The target is isoform 5 of baculoviral IAP repeat-containing protein 5 (survivin): MGAPTLPPAWQPFLKDHRISTFKNWPFLEGCACTPERMAEAGFIHCPTENEPDLAQCFFCFKELEGWEPDDDPIEEHKKHSSGCAFLSVKKQFEELTLGEFLKLVRETLPPPRSFIR

The starting binder is a nanobody: EVQLLESGGGLVQPGGSLRLSCAASGRTSHIRRMGWFRQAPGKGREFVATIILSNGDTYYGDSVKGRFTISRDNSKNTAYLQMNSLRAEDTAVYYCAAGEAAYLFPDDPEWYDYWGQGTQVTVSS

Predicted complex (target, then binder):
Amino acid sequence: MGAPTLPPAWQPFLKDHRISTFKNWPFLEGCACTPERMAEAGFIHCPTENEPDLAQCFFCFKELEGWEPDDDPIEEHKKHSSGCAFLSVKKQFEELTLGEFLKLVRETLPPPRSFIR
Amino acid sequence: EVQLLESGGGLVQPGGSLRLSCAASGRTSHIRRMGWFRQAPGKGREFVATIILSNGDTYYGDSVKGRFTISRDNSKNTAYLQMNSLRAEDTAVYYCAAGEAAYLFPDDPEWYDYWGQGTQVTVSS
Repeated sequence: MGAPTLPPAWQPFLKDHRISTFKNWPFLEGCACTPERMAEAGFIHCPTENEPDLAQCFFCFKELEGWEPDDDPIEEHKKHSSGCAFLSVKKQFEELTLGEFLKLVRETLPPPRSFIR
Repeated sequence: EVQLLESGGGLVQPGGSLRLSCAASGRTSHIRRMGWFRQAPGKGREFVATIILSNGDTYYGDSVKGRFTISRDNSKNTAYLQMNSLRAEDTAVYYCAAGEAAYLFPDDPEWYDYWGQGTQVTVSS
């Protein structure tokens, strides 16, 4: 029995969806920052012409680049965005109860509006 | 600052086609997606389409699937909306939107950071 299919708007909450964003990622088997480990830490791959290894946390939108093979994605995420609520969740989205999910969304996701002047 | 400039709206007969363009200018280095919303009189903004700039992934509203195609040209910081098989219910002001979030909630206007002034599309016989 497979899990219910999520609407497209919610797919970034799934680790496998985040893994699928990593195309041409150079750090594969043997590295600390593999696509699986990047996705576990909340990252999606958002390459640009000048920043081919740019990664964004799907939840807090913090962006990091300049990755090296031995970088631990979770530790880099904590170091640069210690307030990200995704980092305090101890289990994957698929393992959350509905109540836990709603609490995460209500308490921590800011609407992305007030930074624009 | 980011500015979005829409063009290509107008009057068209049912079954016709239009192509909208949205050019982004200013400090565009943090934009991760561009999309379109539309608003008919007395209604809220309806999601039309979004494209992820890094890889070209697309998302469409149910009412336009199969008829509209979104595309982008990153070298020009421009998104395009090809609208085919237009119907009277497609009549609306079409707003270009851009966001710093790449994938989260592509159909929710509150999760887009920049907005154009809108371009009118009118489909009438």

Residues are numbered sequentially along each chain, not by an antibody scheme. All structures and binding effects here are computational predictions, and none has been measured.

The site on the target has a largely nonpolar patch, including Pro8, Ala9, Trp10, Phe13, Phe61 and Leu109, and a more mixed region that includes His17, Ile44, Cys46, Gln56 and Glu63. The nanobody meets it mainly with CDR3, joined by Arg32 from CDR1 and by Ser54 and Tyr59 from CDR2. Each variant is made from the best design so far, the incumbent, and compared with it.

Y59D, in CDR2, is predicted to bind far worse than the starting design. Tyr59 rests against the target's Pro8, a common pairing of an aromatic ring with proline. With aspartate there is no reliable model of the complex, plausibly because a short, charged side chain cannot cover that nonpolar surface.

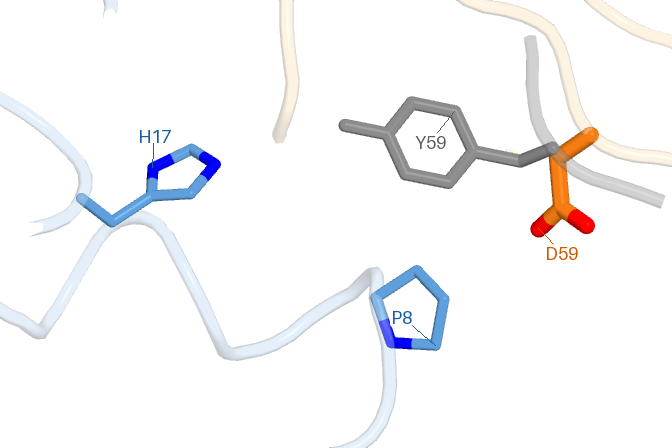
Y59D near target Pro8 and His17, with the old side chain in gray, the new one in orange and target residues in blue. Only one of the repeated predictions is pictured each time, with dashes for its possible hydrogen bonds; only those that persist from model to model count as bonds in the text.

The CDR1 substitution R32W scores far below the incumbent. Arg32 forms a salt bridge with the target's Glu63, whereas the tryptophan variant cannot be placed with confidence. Tryptophan is large but uncharged, so the loss of the ion pair is a likely cause.

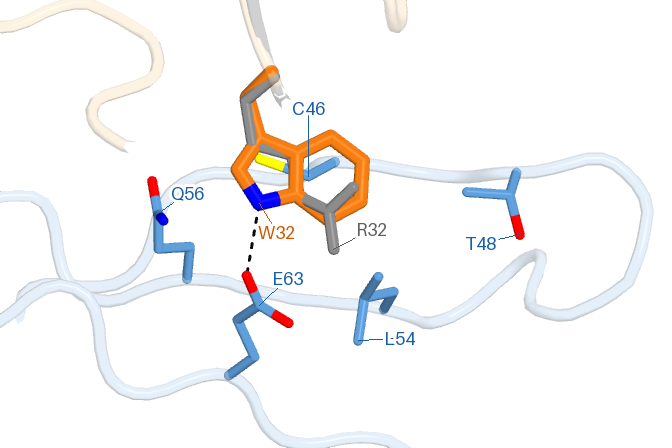
R32W beside target Cys46, Gln56 and Glu63.

With W111F, in CDR3, predicted affinity is higher, and this variant becomes the incumbent. Tryptophan lies against the target's Phe61, Leu109, Pro110 and Pro112, while phenylalanine keeps only Leu109. The smaller ring may fit more easily, but the contacts alone do not explain the gain.

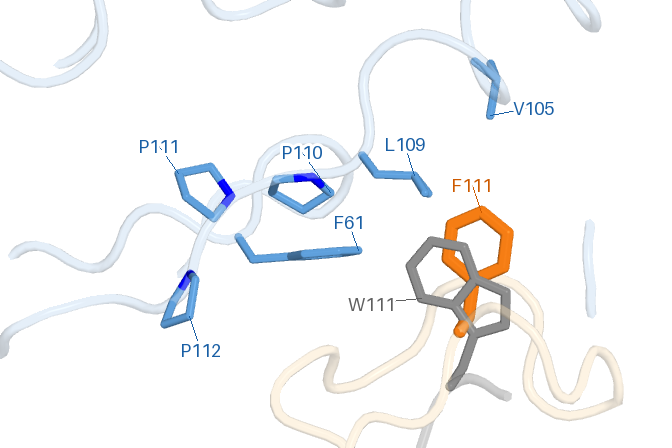
W111F among target Phe61, Leu109, Pro110 and Pro112.

A variant combining S54F in CDR2 with A102Y in CDR3 is predicted to bind far worse. In the incumbent, Ser54 sits against the target's Cys46 and Pro47, and the backbone of Ala102 hydrogen-bonds to the target's Gln56. No convincing complex emerges when both small residues become aromatic. Crowding is a reasonable inference, though the effects of the two substitutions cannot be separated.

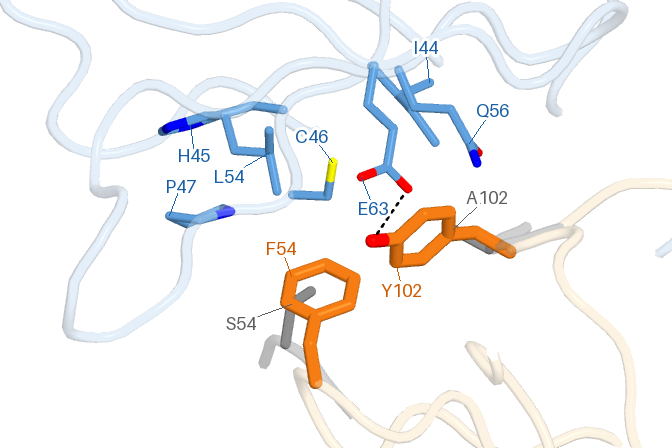
S54F and A102Y with target Cys46, Pro47 and Gln56.

Y103N lowers predicted affinity sharply. This CDR3 tyrosine spans the target's Pro12, His17, Thr21 and Ile44, and replacing it leaves the binding mode uncertain. Asparagine may be too short either to preserve the packing or to reach a polar partner.

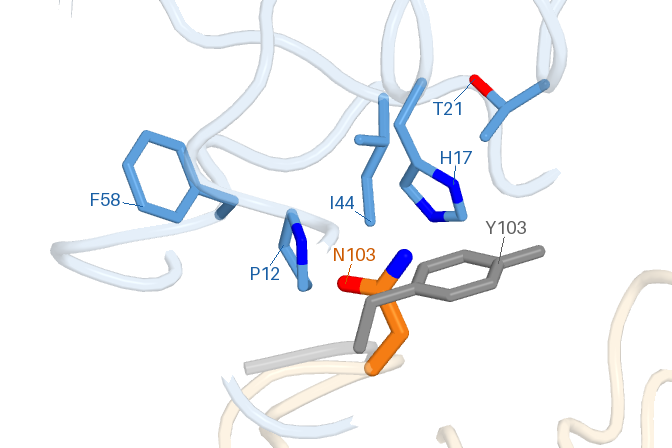
Y103N facing target Pro12, His17, Thr21 and Ile44.

R32N scores far below the incumbent. The model gives no dependable arrangement to replace the one containing the salt bridge to target Glu63. Since a small polar residue and a large aromatic one both fare badly, arginine's charge and reach appear to be what matters.

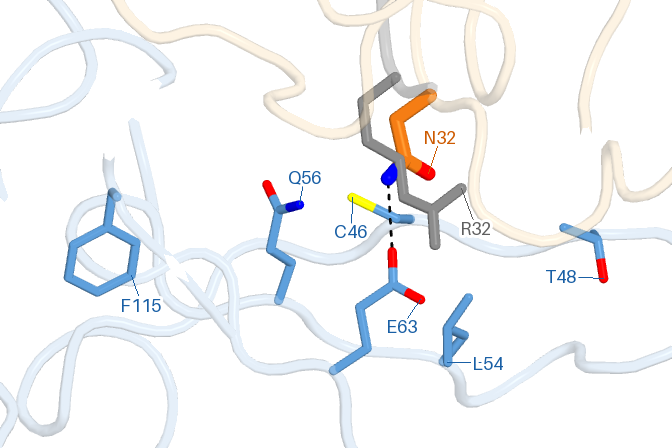
R32N near target Leu54, Gln56 and Glu63.

For A102R, predicted affinity is far lower. Ala102 brings its backbone within hydrogen-bonding distance of the target's Gln56, and with arginine the nanobody has no well-defined position. A long side chain may obstruct that close approach, which would also fit the earlier variant containing A102Y.

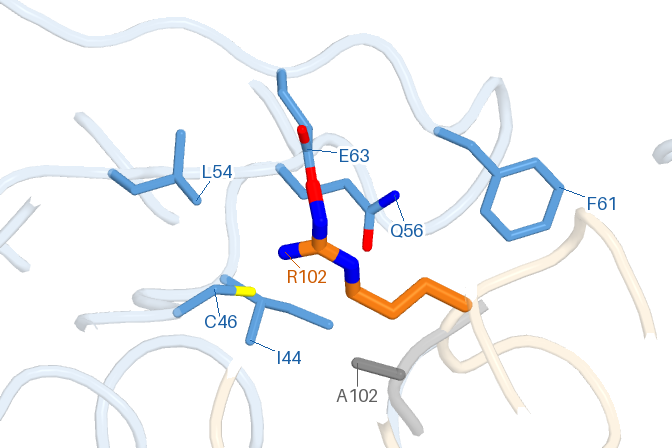
A102R with target Ile44, Gln56, Phe61 and Glu63.

F105N, also in CDR3, is predicted to bind much worse. The incumbent's Phe105 nestles against the target's Ala9 and Phe13, while the variant's contacts cannot be assigned reliably. An amide gives up favorable interactions with water on burial, and these nonpolar side chains probably offer little in return.

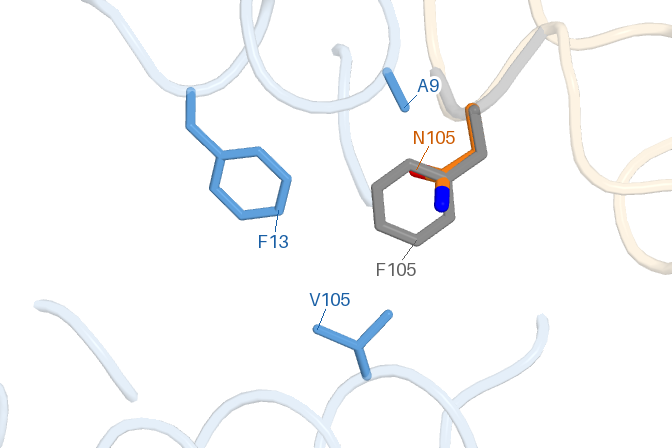
F105N, overlaid on the incumbent's pose, near target Ala9, Phe13 and Val105.

The S54M variant scores far below the incumbent. Serine fits against the target's Cys46 and Pro47, but methionine yields no trustworthy complex. This time position 54 changes alone, suggesting that even a flexible side chain can be too large or too nonpolar here.

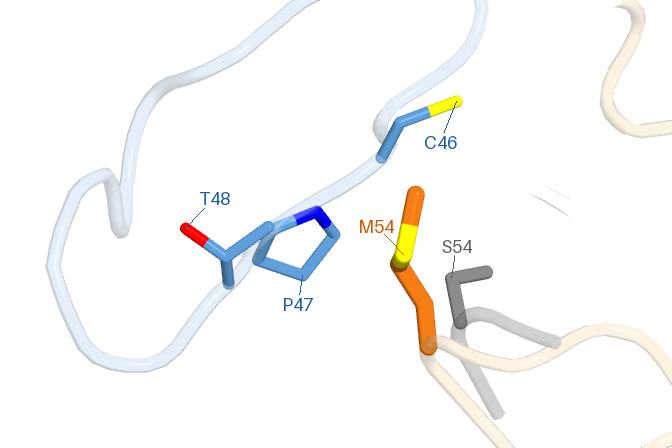
S54M beside target Cys46, Pro47 and Thr48.

Together, S54T and Y103F are predicted to bind worse. Thr54 retains the target's Cys46 but loses Pro47. Phe103 retains the target's Pro12, Thr21 and Ile44 but loses His17, while the binder's Leu104 gains contact with Pro12. Threonine's branching or the missing tyrosine hydroxyl could account for the decline, and this variant does not distinguish them.

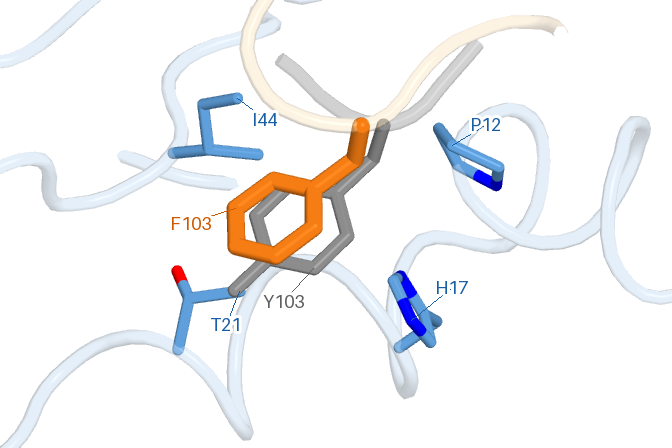
Y103F with target Pro12, His17, Thr21 and Ile44.

Y103E scores above the incumbent and is carried forward with W111F. Glutamate gives up the ring's packing against the target's Pro12 and Thr21, keeps Ile44, and forms a hydrogen bond to His17. That bond seems to outweigh the lost packing. Glutamate is charged and one carbon longer than asparagine, which may explain their opposite outcomes.

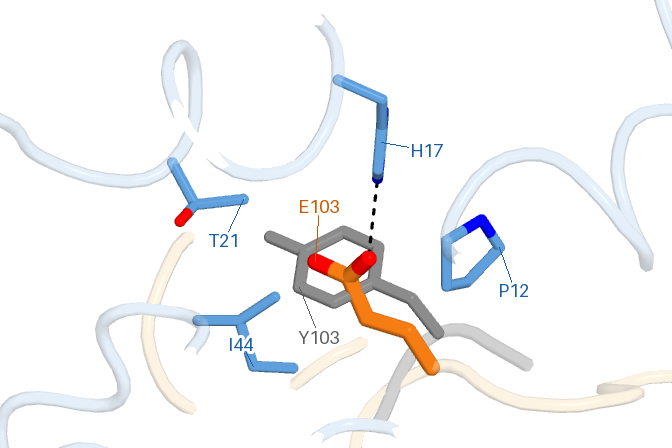
Y103E among target Pro12, His17, Thr21 and Ile44.

Predicted affinity is compared next for the CDR3 pair P106I and E110I, and it is higher, so both join the incumbent. Ile106 lies against the target's Ala9, as proline did. Glu110 had rested on the target's Pro112, whereas Ile110 makes no lasting contact. The contacts do not explain the improvement. A change in loop shape or charge might, but neither substitution can be credited alone.

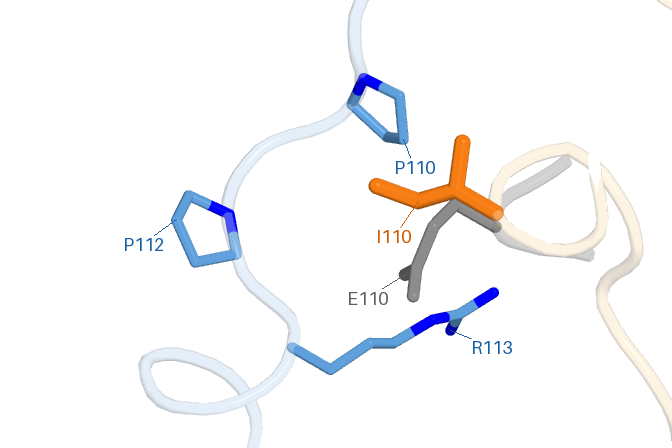
E110I near target Pro110, Pro112 and Arg113.

The reversion E103Y is predicted to bind worse, so Glu103 stays. Tyrosine again covers the target's Pro12, His17, Thr21 and Ile44, but the hydrogen bond to His17 disappears. The binder's Phe111 also loses a contact with target Phe61 that it makes in the incumbent. Glutamate is thus preferred in both backgrounds, supporting the inference that a well-placed polar bond is worth more here than broad packing.

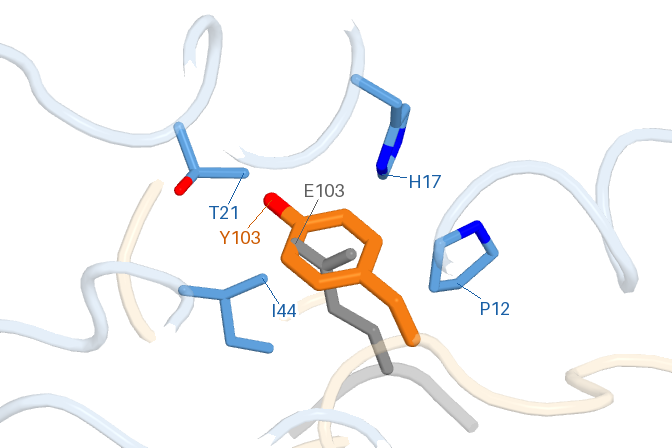
E103Y facing target Pro12, His17, Thr21 and Ile44.

With H30Y in CDR1 and D113E in CDR3, predicted affinity is far lower. The binder's His30 only grazes target Glu63, and its Asp113 only brushes target Arg113, yet the variant cannot be positioned with any certainty. Such slight contacts do not account for so large a loss. Either residue might help to shape its own loop.

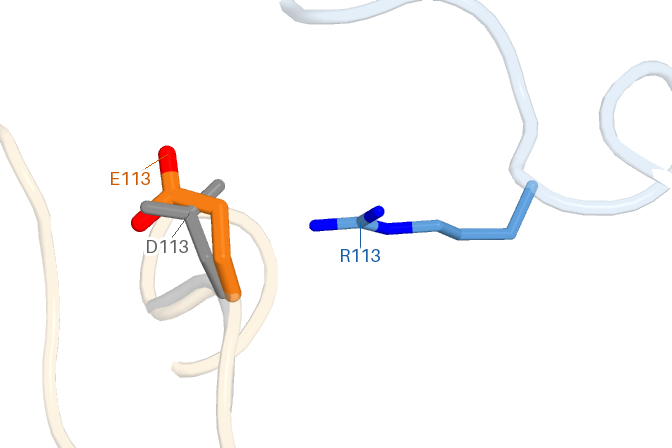
D113E, overlaid on the incumbent's pose, beside target Arg113.

E100D paired with L104W scores far below the incumbent. Glu100 hydrogen-bonds through its backbone to the target's Gln56, and Leu104 sits among the target's Pro12, Phe13, Phe58 and Phe61. The variant's interface is unresolved. Tryptophan may overfill the aromatic pocket, or aspartate may disturb the CDR3 backbone, or both.

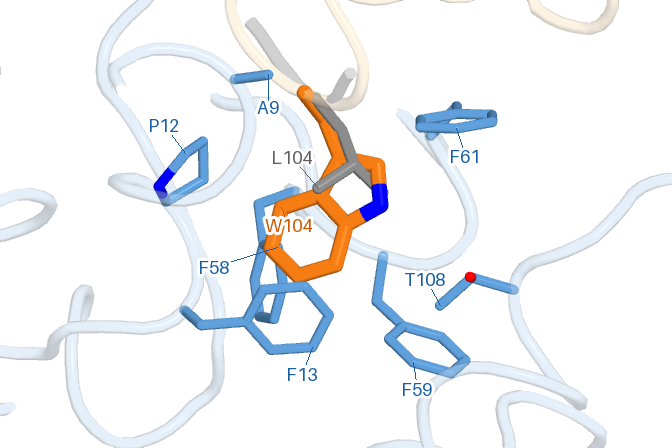
L104W, overlaid on the incumbent's pose, among target Pro12, Phe13, Phe58 and Phe61.

A101L with I106G is predicted to bind far worse. Ala101 touches the target's Phe61 and Ile106 touches its Ala9, but the variant has no credible bound structure. Leucine could crowd a close contact, while glycine removes a side chain and may loosen CDR3. Either change could be responsible.

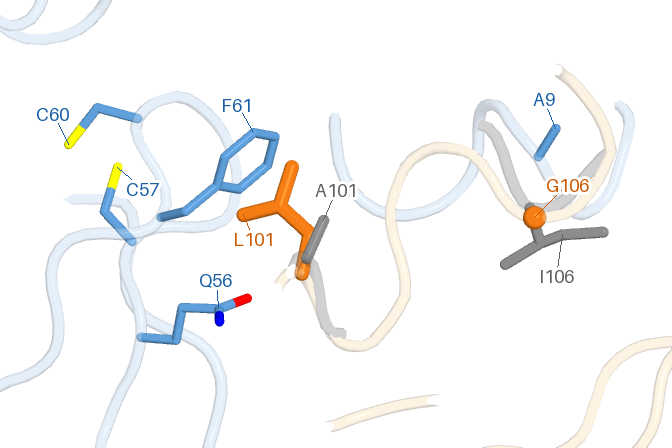
A101L and I106G, overlaid on the incumbent's pose, with target Ala9, Gln56 and Phe61.

The best design overall carries Y103E, P106I, E110I and W111F. It has a confidently modelled interface and is predicted to bind far better than the starting nanobody.

Its sequence is: EVQLLESGGGLVQPGGSLRLSCAASGRTSHIRRMGWFRQAPGKGREFVATIILSNGDTYYGDSVKGRFTISRDNSKNTAYLQMNSLRAEDTAVYYCAAGEAAELFIDDPIFYDYWGQGTQVTVSS

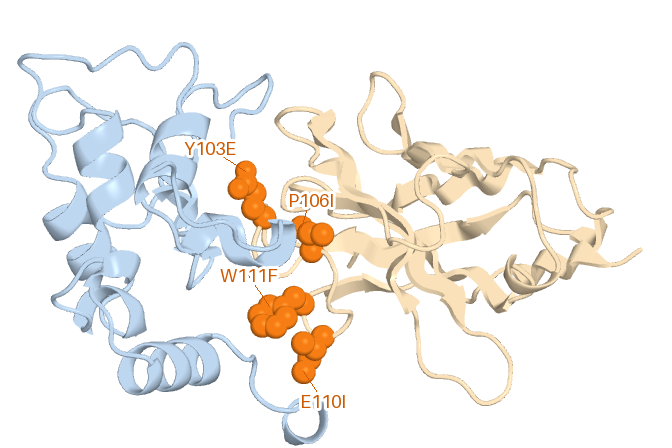
The final complex, with the target in pale blue, the binder in pale orange and the substituted side chains as orange spheres.

Against this target, the predictions favor a CDR3 that combines fitted nonpolar packing with specific hydrogen bonds. The binder's Leu104 and Phe105 cover the patch around target Phe13, with Phe105 also making a backbone hydrogen bond to target Ala9. At binder position 111, phenylalanine is preferred to tryptophan and ends up against the target's Phe61, Thr108 and Leu109. Position 103 does best with a glutamate that reaches target His17, while isoleucines at 106 and 110 are supported only as a pair. The backbones of Glu100 and Ala102 hold target Gln56. Outside CDR3, the predictions favor arginine at 32 opposite target Glu63 and tyrosine at 59 against target Pro8.

They argue against bulky side chains at binder positions 54 and 102, loss of the positive charge at 32, and short polar residues at 59, 103 and 105. Enlarging Ala101 or Leu104, or altering His30, Glu100 or Asp113, also calls for caution, as does glycine at 106, although that evidence comes only from paired substitutions.